# Tuning a nanobody against a Terrabacter HPt domain

The target is an HPt domain-containing protein from Terrabacter, and the sequence may represent just one domain. Its binding site is a mostly helical surface with some adjoining loop residues.

Target sequence: MASDGVVGPVCPGLTVDELDPSALTRLASELESDDLARSIAQTYLRMLDTRLTRAASALERRDEVDAMDVLLSLRVSSATVGLVRLESAVLCVIDAVRRGEPDLARERGDSMLGLAPAARHALRSQLERAAPAAFA

Starting nanobody, the binder: QVQLQESGGGLVQAGGSLRLSCAASAAGLIIKFMGWYRQAPGKERAAAAAALQGIGAFAADSVKGRFTISRDNAKNTVYLQMNSLKPEDTAVYYCAALVLGSSGKRYWGQGTQVTVSS

Folding the sequences together gives this model.
């Protein structure tokens, strides 16, 4: 059971920009393809709400296996597209699950869901500002 | 670090199928991407298909509908199912992986030859 202390180092709890603007350019360079990087980011956006809802549902049901599966997937995919604030929130949920604190995990999951509109807006706005060649 | 082992290449007649496998050993690392690149004689290497952790599978336009990439996360293994093969698909196929946080370093397999005869 957590004490009245500060959240541990694994859960950053910091003010973080919504988006790392270099992340998609870096991905395009790594894949040697601007088109693939754009497609990946667009696919992430289409799936985000469903993935967040699945995570919250699993936490509500205390299904730790399903929750960790989708949370680890969200952590990696969010980092890949540069949604650094959402990634941090996902890490905080993972921390609570790993500590065996299901009420805290559910509460952090709800906070994570609340970040979705700003995350979508930031990533969509970056995709709209950039032409495919600008990712090279 | 990360080691990749490809298998499944060989000689096949046009219209045939092959399945490539690539197993990764990456203890303690998160592989965000596994995929296949190919290099035909006299051409530059090009991405053929990619599987990104938590996002999905993607194929280049030249092979879309014929090649399907899939990933078994428990085994850190990616598969490339190649159907309706054409002589133009003749190439060395390389497995590649990217690790989360690696500053863009790609890890490469040794490659496997695919030869499609008419």

Nothing here was measured in a lab: all structures and outcomes are computed. Numbering runs sequentially along each chain, without an antibody scheme. Each step mutates the binder and compares it with the reference, the best design so far, which is initially the starting nanobody.

## Charged contacts and the CDR2 surface

Step 1 introduces K32E in CDR1 and R106Y in CDR3. As long as both are included, the binder is predicted to fall far below the reference. K32 and R106 originally form salt bridges with the target's E30 and E32, respectively. The variant has no reliable pose, plausibly because it removes both positive charges and brings a negative one toward an acidic patch.

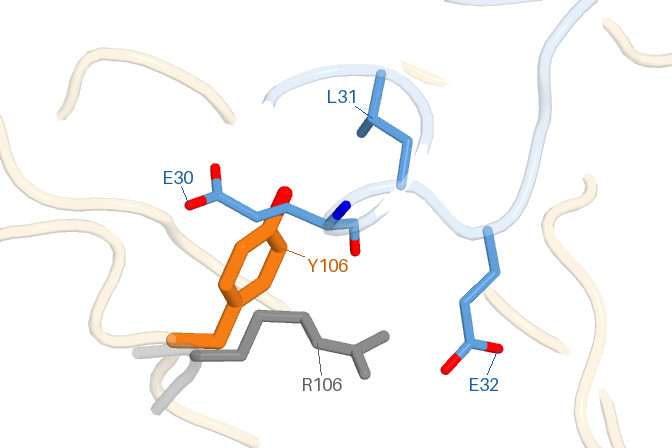
R106Y beside the target's E30, L31 and E32, with the old side chain gray, the new one orange and target residues blue. Only one of the repeated predictions is pictured each time, with dashes for its possible hydrogen bonds; the description keeps to bonds found in a majority of the models.

Step 2 pairs F58V in CDR2 with G104K in CDR3. Judged against the reference, the variant's predicted hold is looser. F58 rests on the target's S39, I40 and T43; the shorter valine reaches L36 but gives up T43, perhaps covering the helix less well. Position 104 merely goes from grazing the target's E30 to grazing R26.

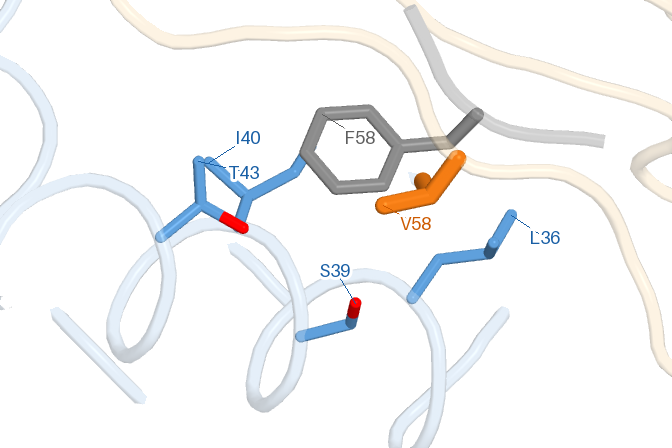
F58V with the target's L36, S39, I40 and T43.

Step 3 combines I55F and F58Y in CDR2 with L100V in CDR3. The outcome is a large predicted loss of binding. In the reference, I55 lies against the target's I40, T43 and S77, next to F58, while L100 leans on R75. Enlarging both CDR2 residues may crowd the helix, but there is no dependable pose to check.

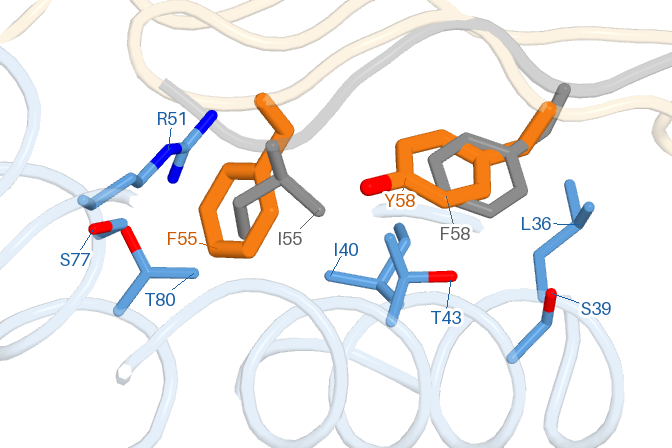
I55F and F58Y among the target's L36, S39, I40, T43, R51, S77 and T80.

Step 4 makes K32H and L100Y. With these included, the binder is expected to underperform the reference badly. H32 trades the salt bridge to the target's E30 for contact with V76. Y100 keeps R75, adds V76 and hydrogen-bonds to R75 and E87 of the target. These new bonds may be poor compensation for the lost charge pair.

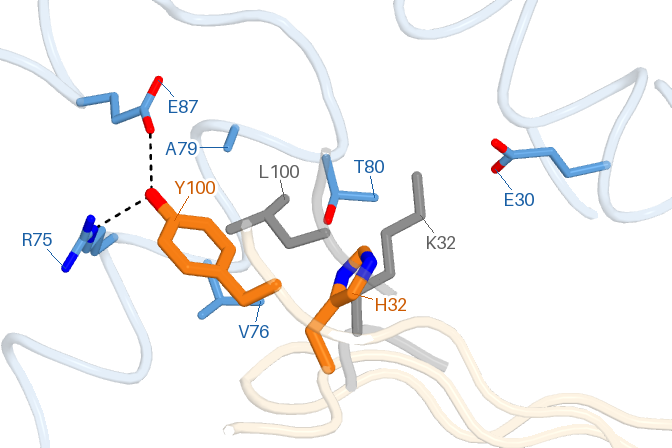
L100Y and K32H near the target's E30, R75, V76 and E87.

Step 5 brings I30V in CDR1 together with I55L and F58Y. The variant's modelled hold is far looser than the reference's. Position 30 makes only glancing contact either way. L55 keeps the target's S77 and gains Y44 but leaves I40 and T43, while Y58 retains only S39. Even these conservative swaps uncover I40 and T43, a likely cost.

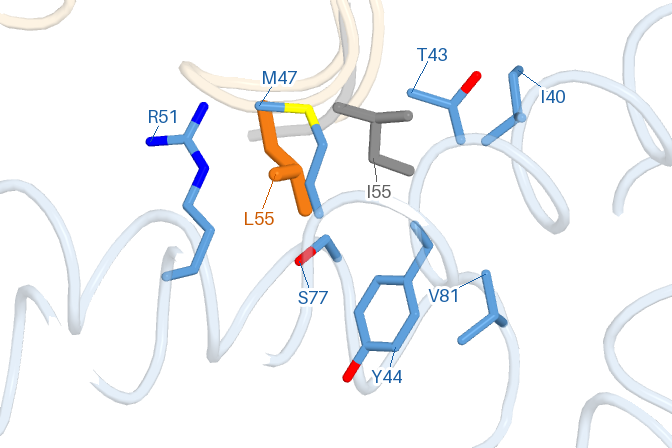
I55L with the target's I40, T43, Y44 and S77.

## The CDR2 backbone and neighboring side chains

Step 6 tries G54S in CDR2 with L98P and L100I in CDR3. The computed outcome is a severe loss of binding. Originally, the G54 backbone hydrogen-bonds to the target's R51, while L98 and L100 contact its E30 and R75. No trustworthy pose emerges, though a side chain at 54 or a rigid proline at 98 could distort either loop.

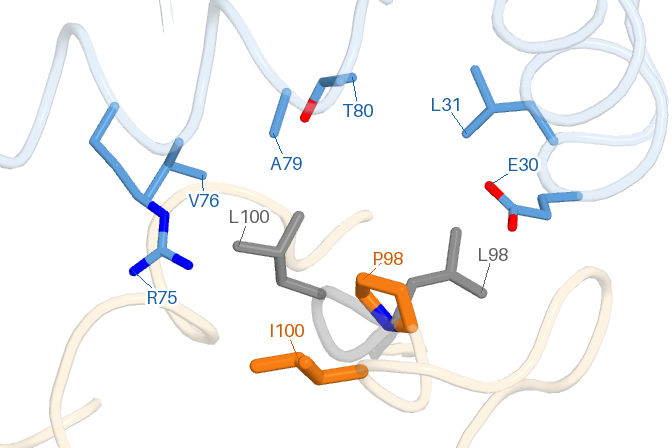
L100I and L98P laid onto the reference pose, near the target's E30, L31, R75 and V76.

Step 7 combines K32H and G54A. As long as these are present, predicted binding trails the reference by a wide margin. The variant finds no convincing pose. It puts both the salt bridge to the target's E30 and the backbone bond to R51 at risk, and since K32H also appears in step 4, alanine cannot be singled out.

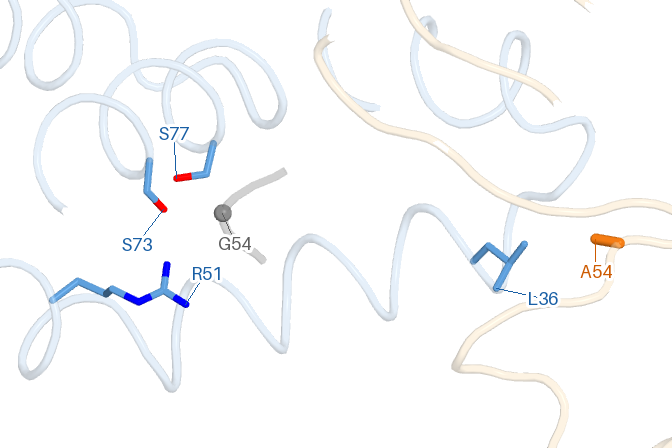
G54A laid onto the reference pose, with the target's R51, S73 and S77.

Step 8 makes L52F and F58L, both in CDR2. Against the reference, the predicted hold is looser. F52 keeps leucine's contact with the target's I40 and adds L27. L58, like the earlier valine, exchanges the target's T43 for L36. Other binder residues gain contacts too, so fit seems to matter more than the number of neighbors.

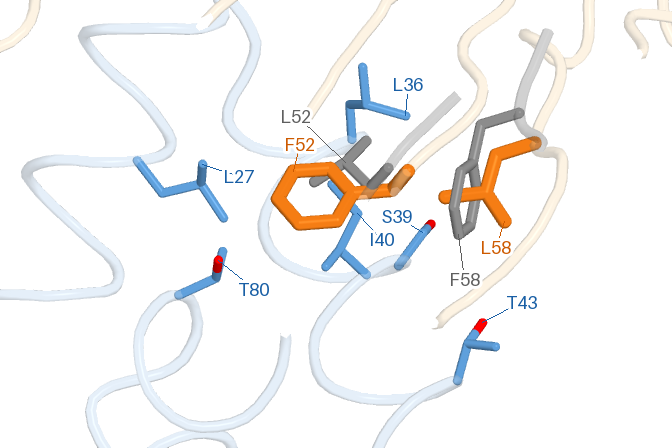
F58L and L52F with the target's L27, L36, S39, I40 and T43.

Step 9 pairs I30P with R106A. The outcome is a predicted loss of binding. P30 gives up faint contacts with the target's R75 and V76. A106 only brushes the target's E30, and the salt bridge and packing with E32 disappear. That is the more evident cost, although proline may also disturb CDR1.

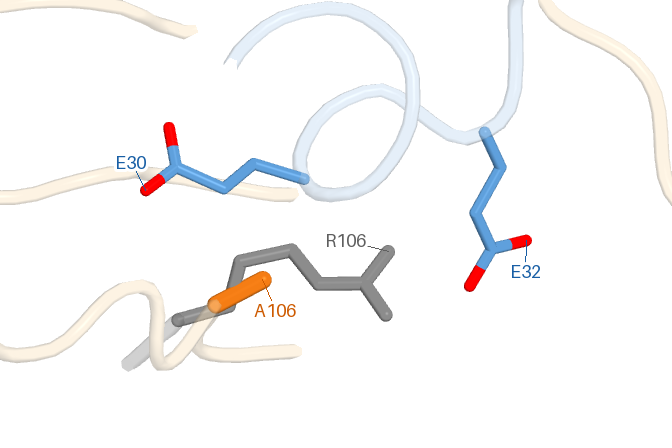
R106A beside the target's E30 and E32.

Step 10 introduces G54P and L100V. With both included, the binder is expected to do far worse than the reference. Its placement is uncertain. Proline lacks an amide hydrogen and restricts the backbone that bonds to the target's R51, while valine has less reach toward R75. Either could contribute.

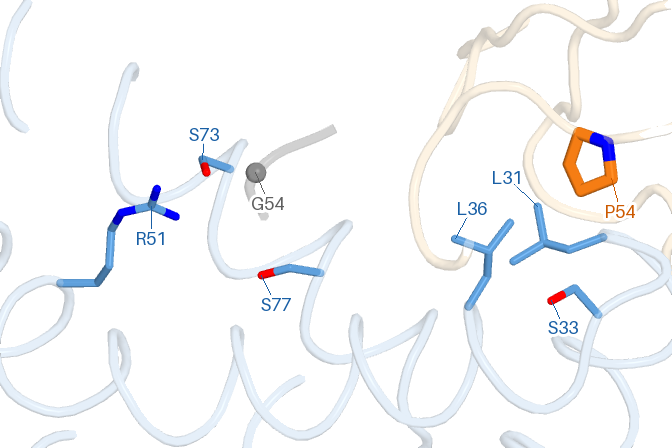
G54P laid onto the reference pose, with the target's R51, S73 and S77.

## Around the target's L31 and I40

Step 11 makes F33Q in CDR1 and G54Q. The variant's computed hold is much looser, with no credible pose. Q33 puts a polar group where phenylalanine covers the target's hydrophobic L31. Glycine may also be needed for the approach to the target's R51, though its replacements always come with other mutations.

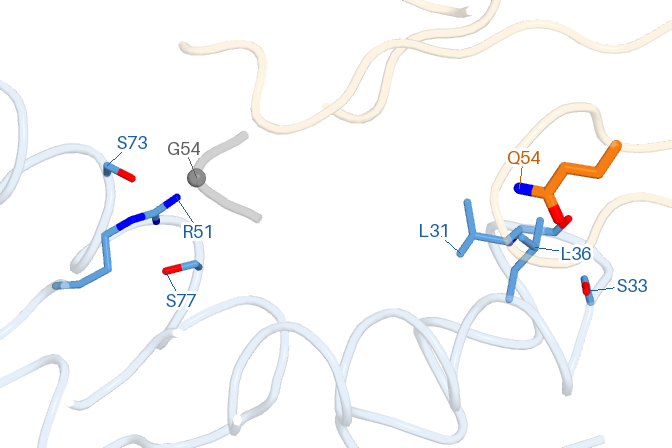
G54Q laid onto the reference pose, with the target's R51, S73 and S77.

Step 12 pairs F33L with V99L in CDR3. The outcome is a predicted gain in binding, and this design becomes the reference. L33 preserves the nonpolar contact with the target's L31, while neither residue at 99 touches the target consistently. The binder's L100 now also meets the target's V76. The loops may settle more snugly, but the contacts do not reveal which mutation helps.

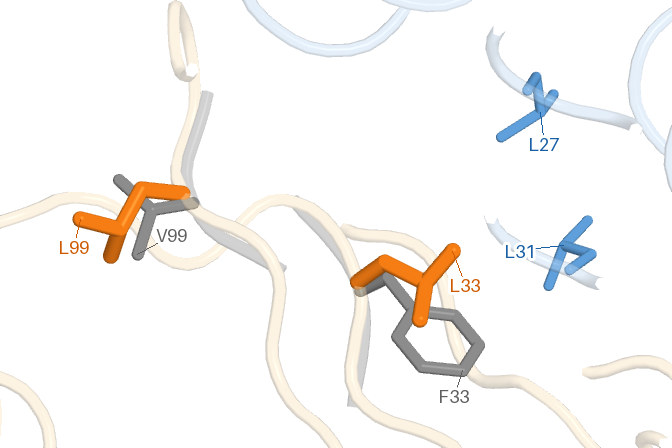
F33L and V99L, with the target's L27 and L31.

Step 13 tries L52Y and I55Q. While these are included, the binder is predicted to lag far behind the new reference. The pose shifts: Y52 spreads from the target's I40 to S77 and T80, and Q55 leaves I40, T43 and S77 for fleeting contacts with polar residues. The binder's G54 loses its bond to the target's R51. Added bulk and polarity probably unseat CDR2.

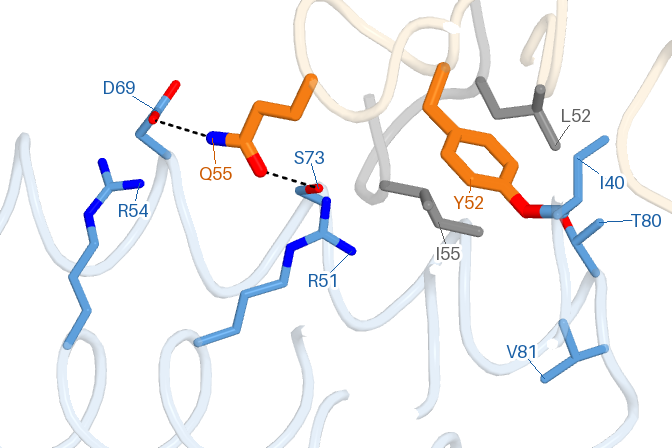
I55Q and L52Y, with the old binder laid onto the new pose, near the target's I40, R51, S73 and T80.

## Where CDR2 and CDR3 meet the target

Step 14 combines Q53N in CDR2 with L98I. Judged against the reference, the modelled hold is firmer, so both mutations are carried forward. Position 53 still contacts the target's V76, and 98 still contacts E30. The binder's K32 now lies near the target's like-charged R26, which should not help. The contacts leave this gain unexplained.

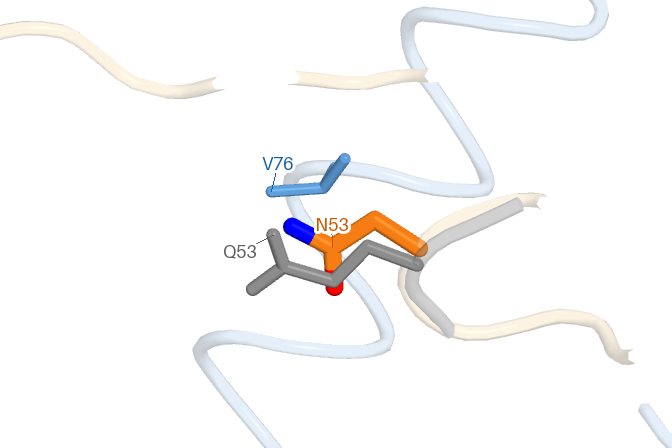
Q53N beside the target's V76.

Step 15 makes N53L and I98R. The predicted outcome is a large loss of binding. L53 stays on the target's V76, and R98 adds a salt bridge to the existing contact with E30. Both look favorable, so the contacts offer no explanation. One possibility is that arginine is too bulky or costly to bury here.

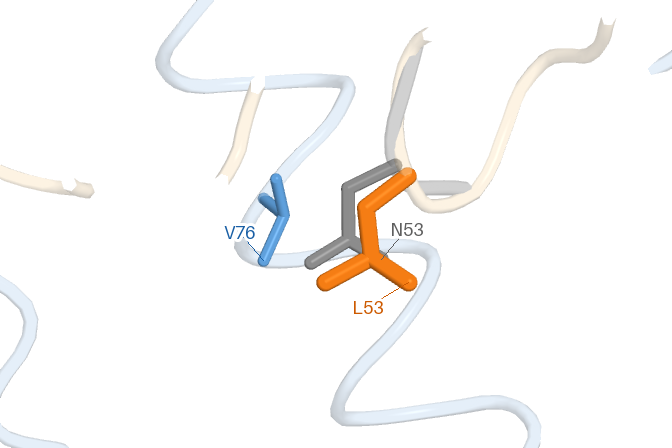
N53L beside the target's V76.

Step 16 introduces L52V, I98V and R106K. With all three included, the binder is expected to outbind the reference, which it replaces. The smaller valines keep their respective contacts with the target's I40 and E30. K106 preserves arginine's salt bridge to the target's E32 and bond to the E30 backbone, adding a bond to the S29 backbone and packing on both glutamates. The binder's I55 also reaches the target's Y44. Together these suggest closer seating.

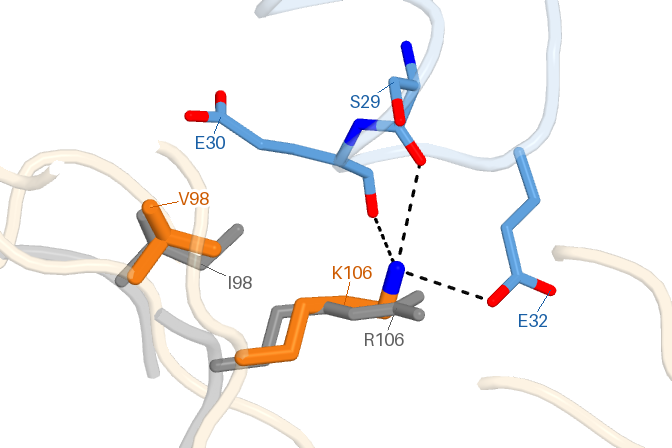
R106K and I98V with the target's S29, E30 and E32.

Step 17 makes L33P and I55P. Against the reference, the predicted hold is far looser. P33 keeps the target's L31 and adds L27, but P55 abandons I40, T43, Y44 and S77 for M47. The binder's G54 again loses its bond to the target's R51, suggesting that CDR2 is displaced.

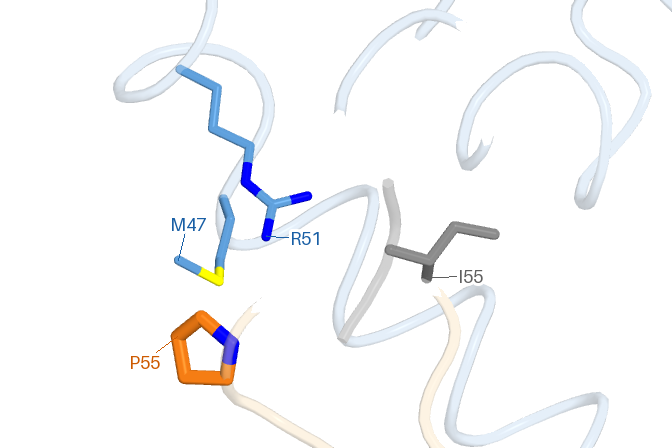
I55P, with the old binder laid onto the new pose, near the target's M47 and R51.

## The whole interface

The best design comes from step 16 and carries F33L, L52V, Q53N, L98V, V99L and R106K. It is predicted to bind far better than the starting nanobody, with a confidently modelled interface.

Final sequence: QVQLQESGGGLVQAGGSLRLSCAASAAGLIIKLMGWYRQAPGKERAAAAAAVNGIGAFAADSVKGRFTISRDNAKNTVYLQMNSLKPEDTAVYYCAAVLLGSSGKKYWGQGTQVTVSS

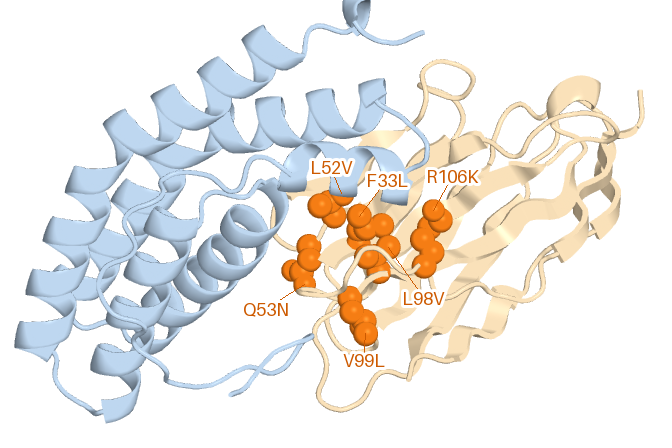
The final complex, with the target pale blue, the binder pale orange and side chains that differ from the start as orange spheres.

The predictions favor positive charge facing the target's E30 and E32, supplied by the binder's K32, K106 and framework R45. Nearby, they favor leucine at binder position 33 against the target's L31, and a compact aliphatic residue at 98.

On the target's helical face around I40 and T43, they favor valine at binder position 52, isoleucine at 55 and phenylalanine at 58. Glycine at 54 lets the backbone bond to the target's R51 and S73, while the binder's N53 and L100 rest on the target's V76 and R75.

The predictions disfavor removing the charges at binder positions 32 and 106, replacing G54, I55, F58 or L100, and placing aromatics at 52, arginine at 98 or prolines in these loops. Because mutations always come in groups, each preference is an inference. Overall, the predicted gains come from modest changes that preserve the existing contacts.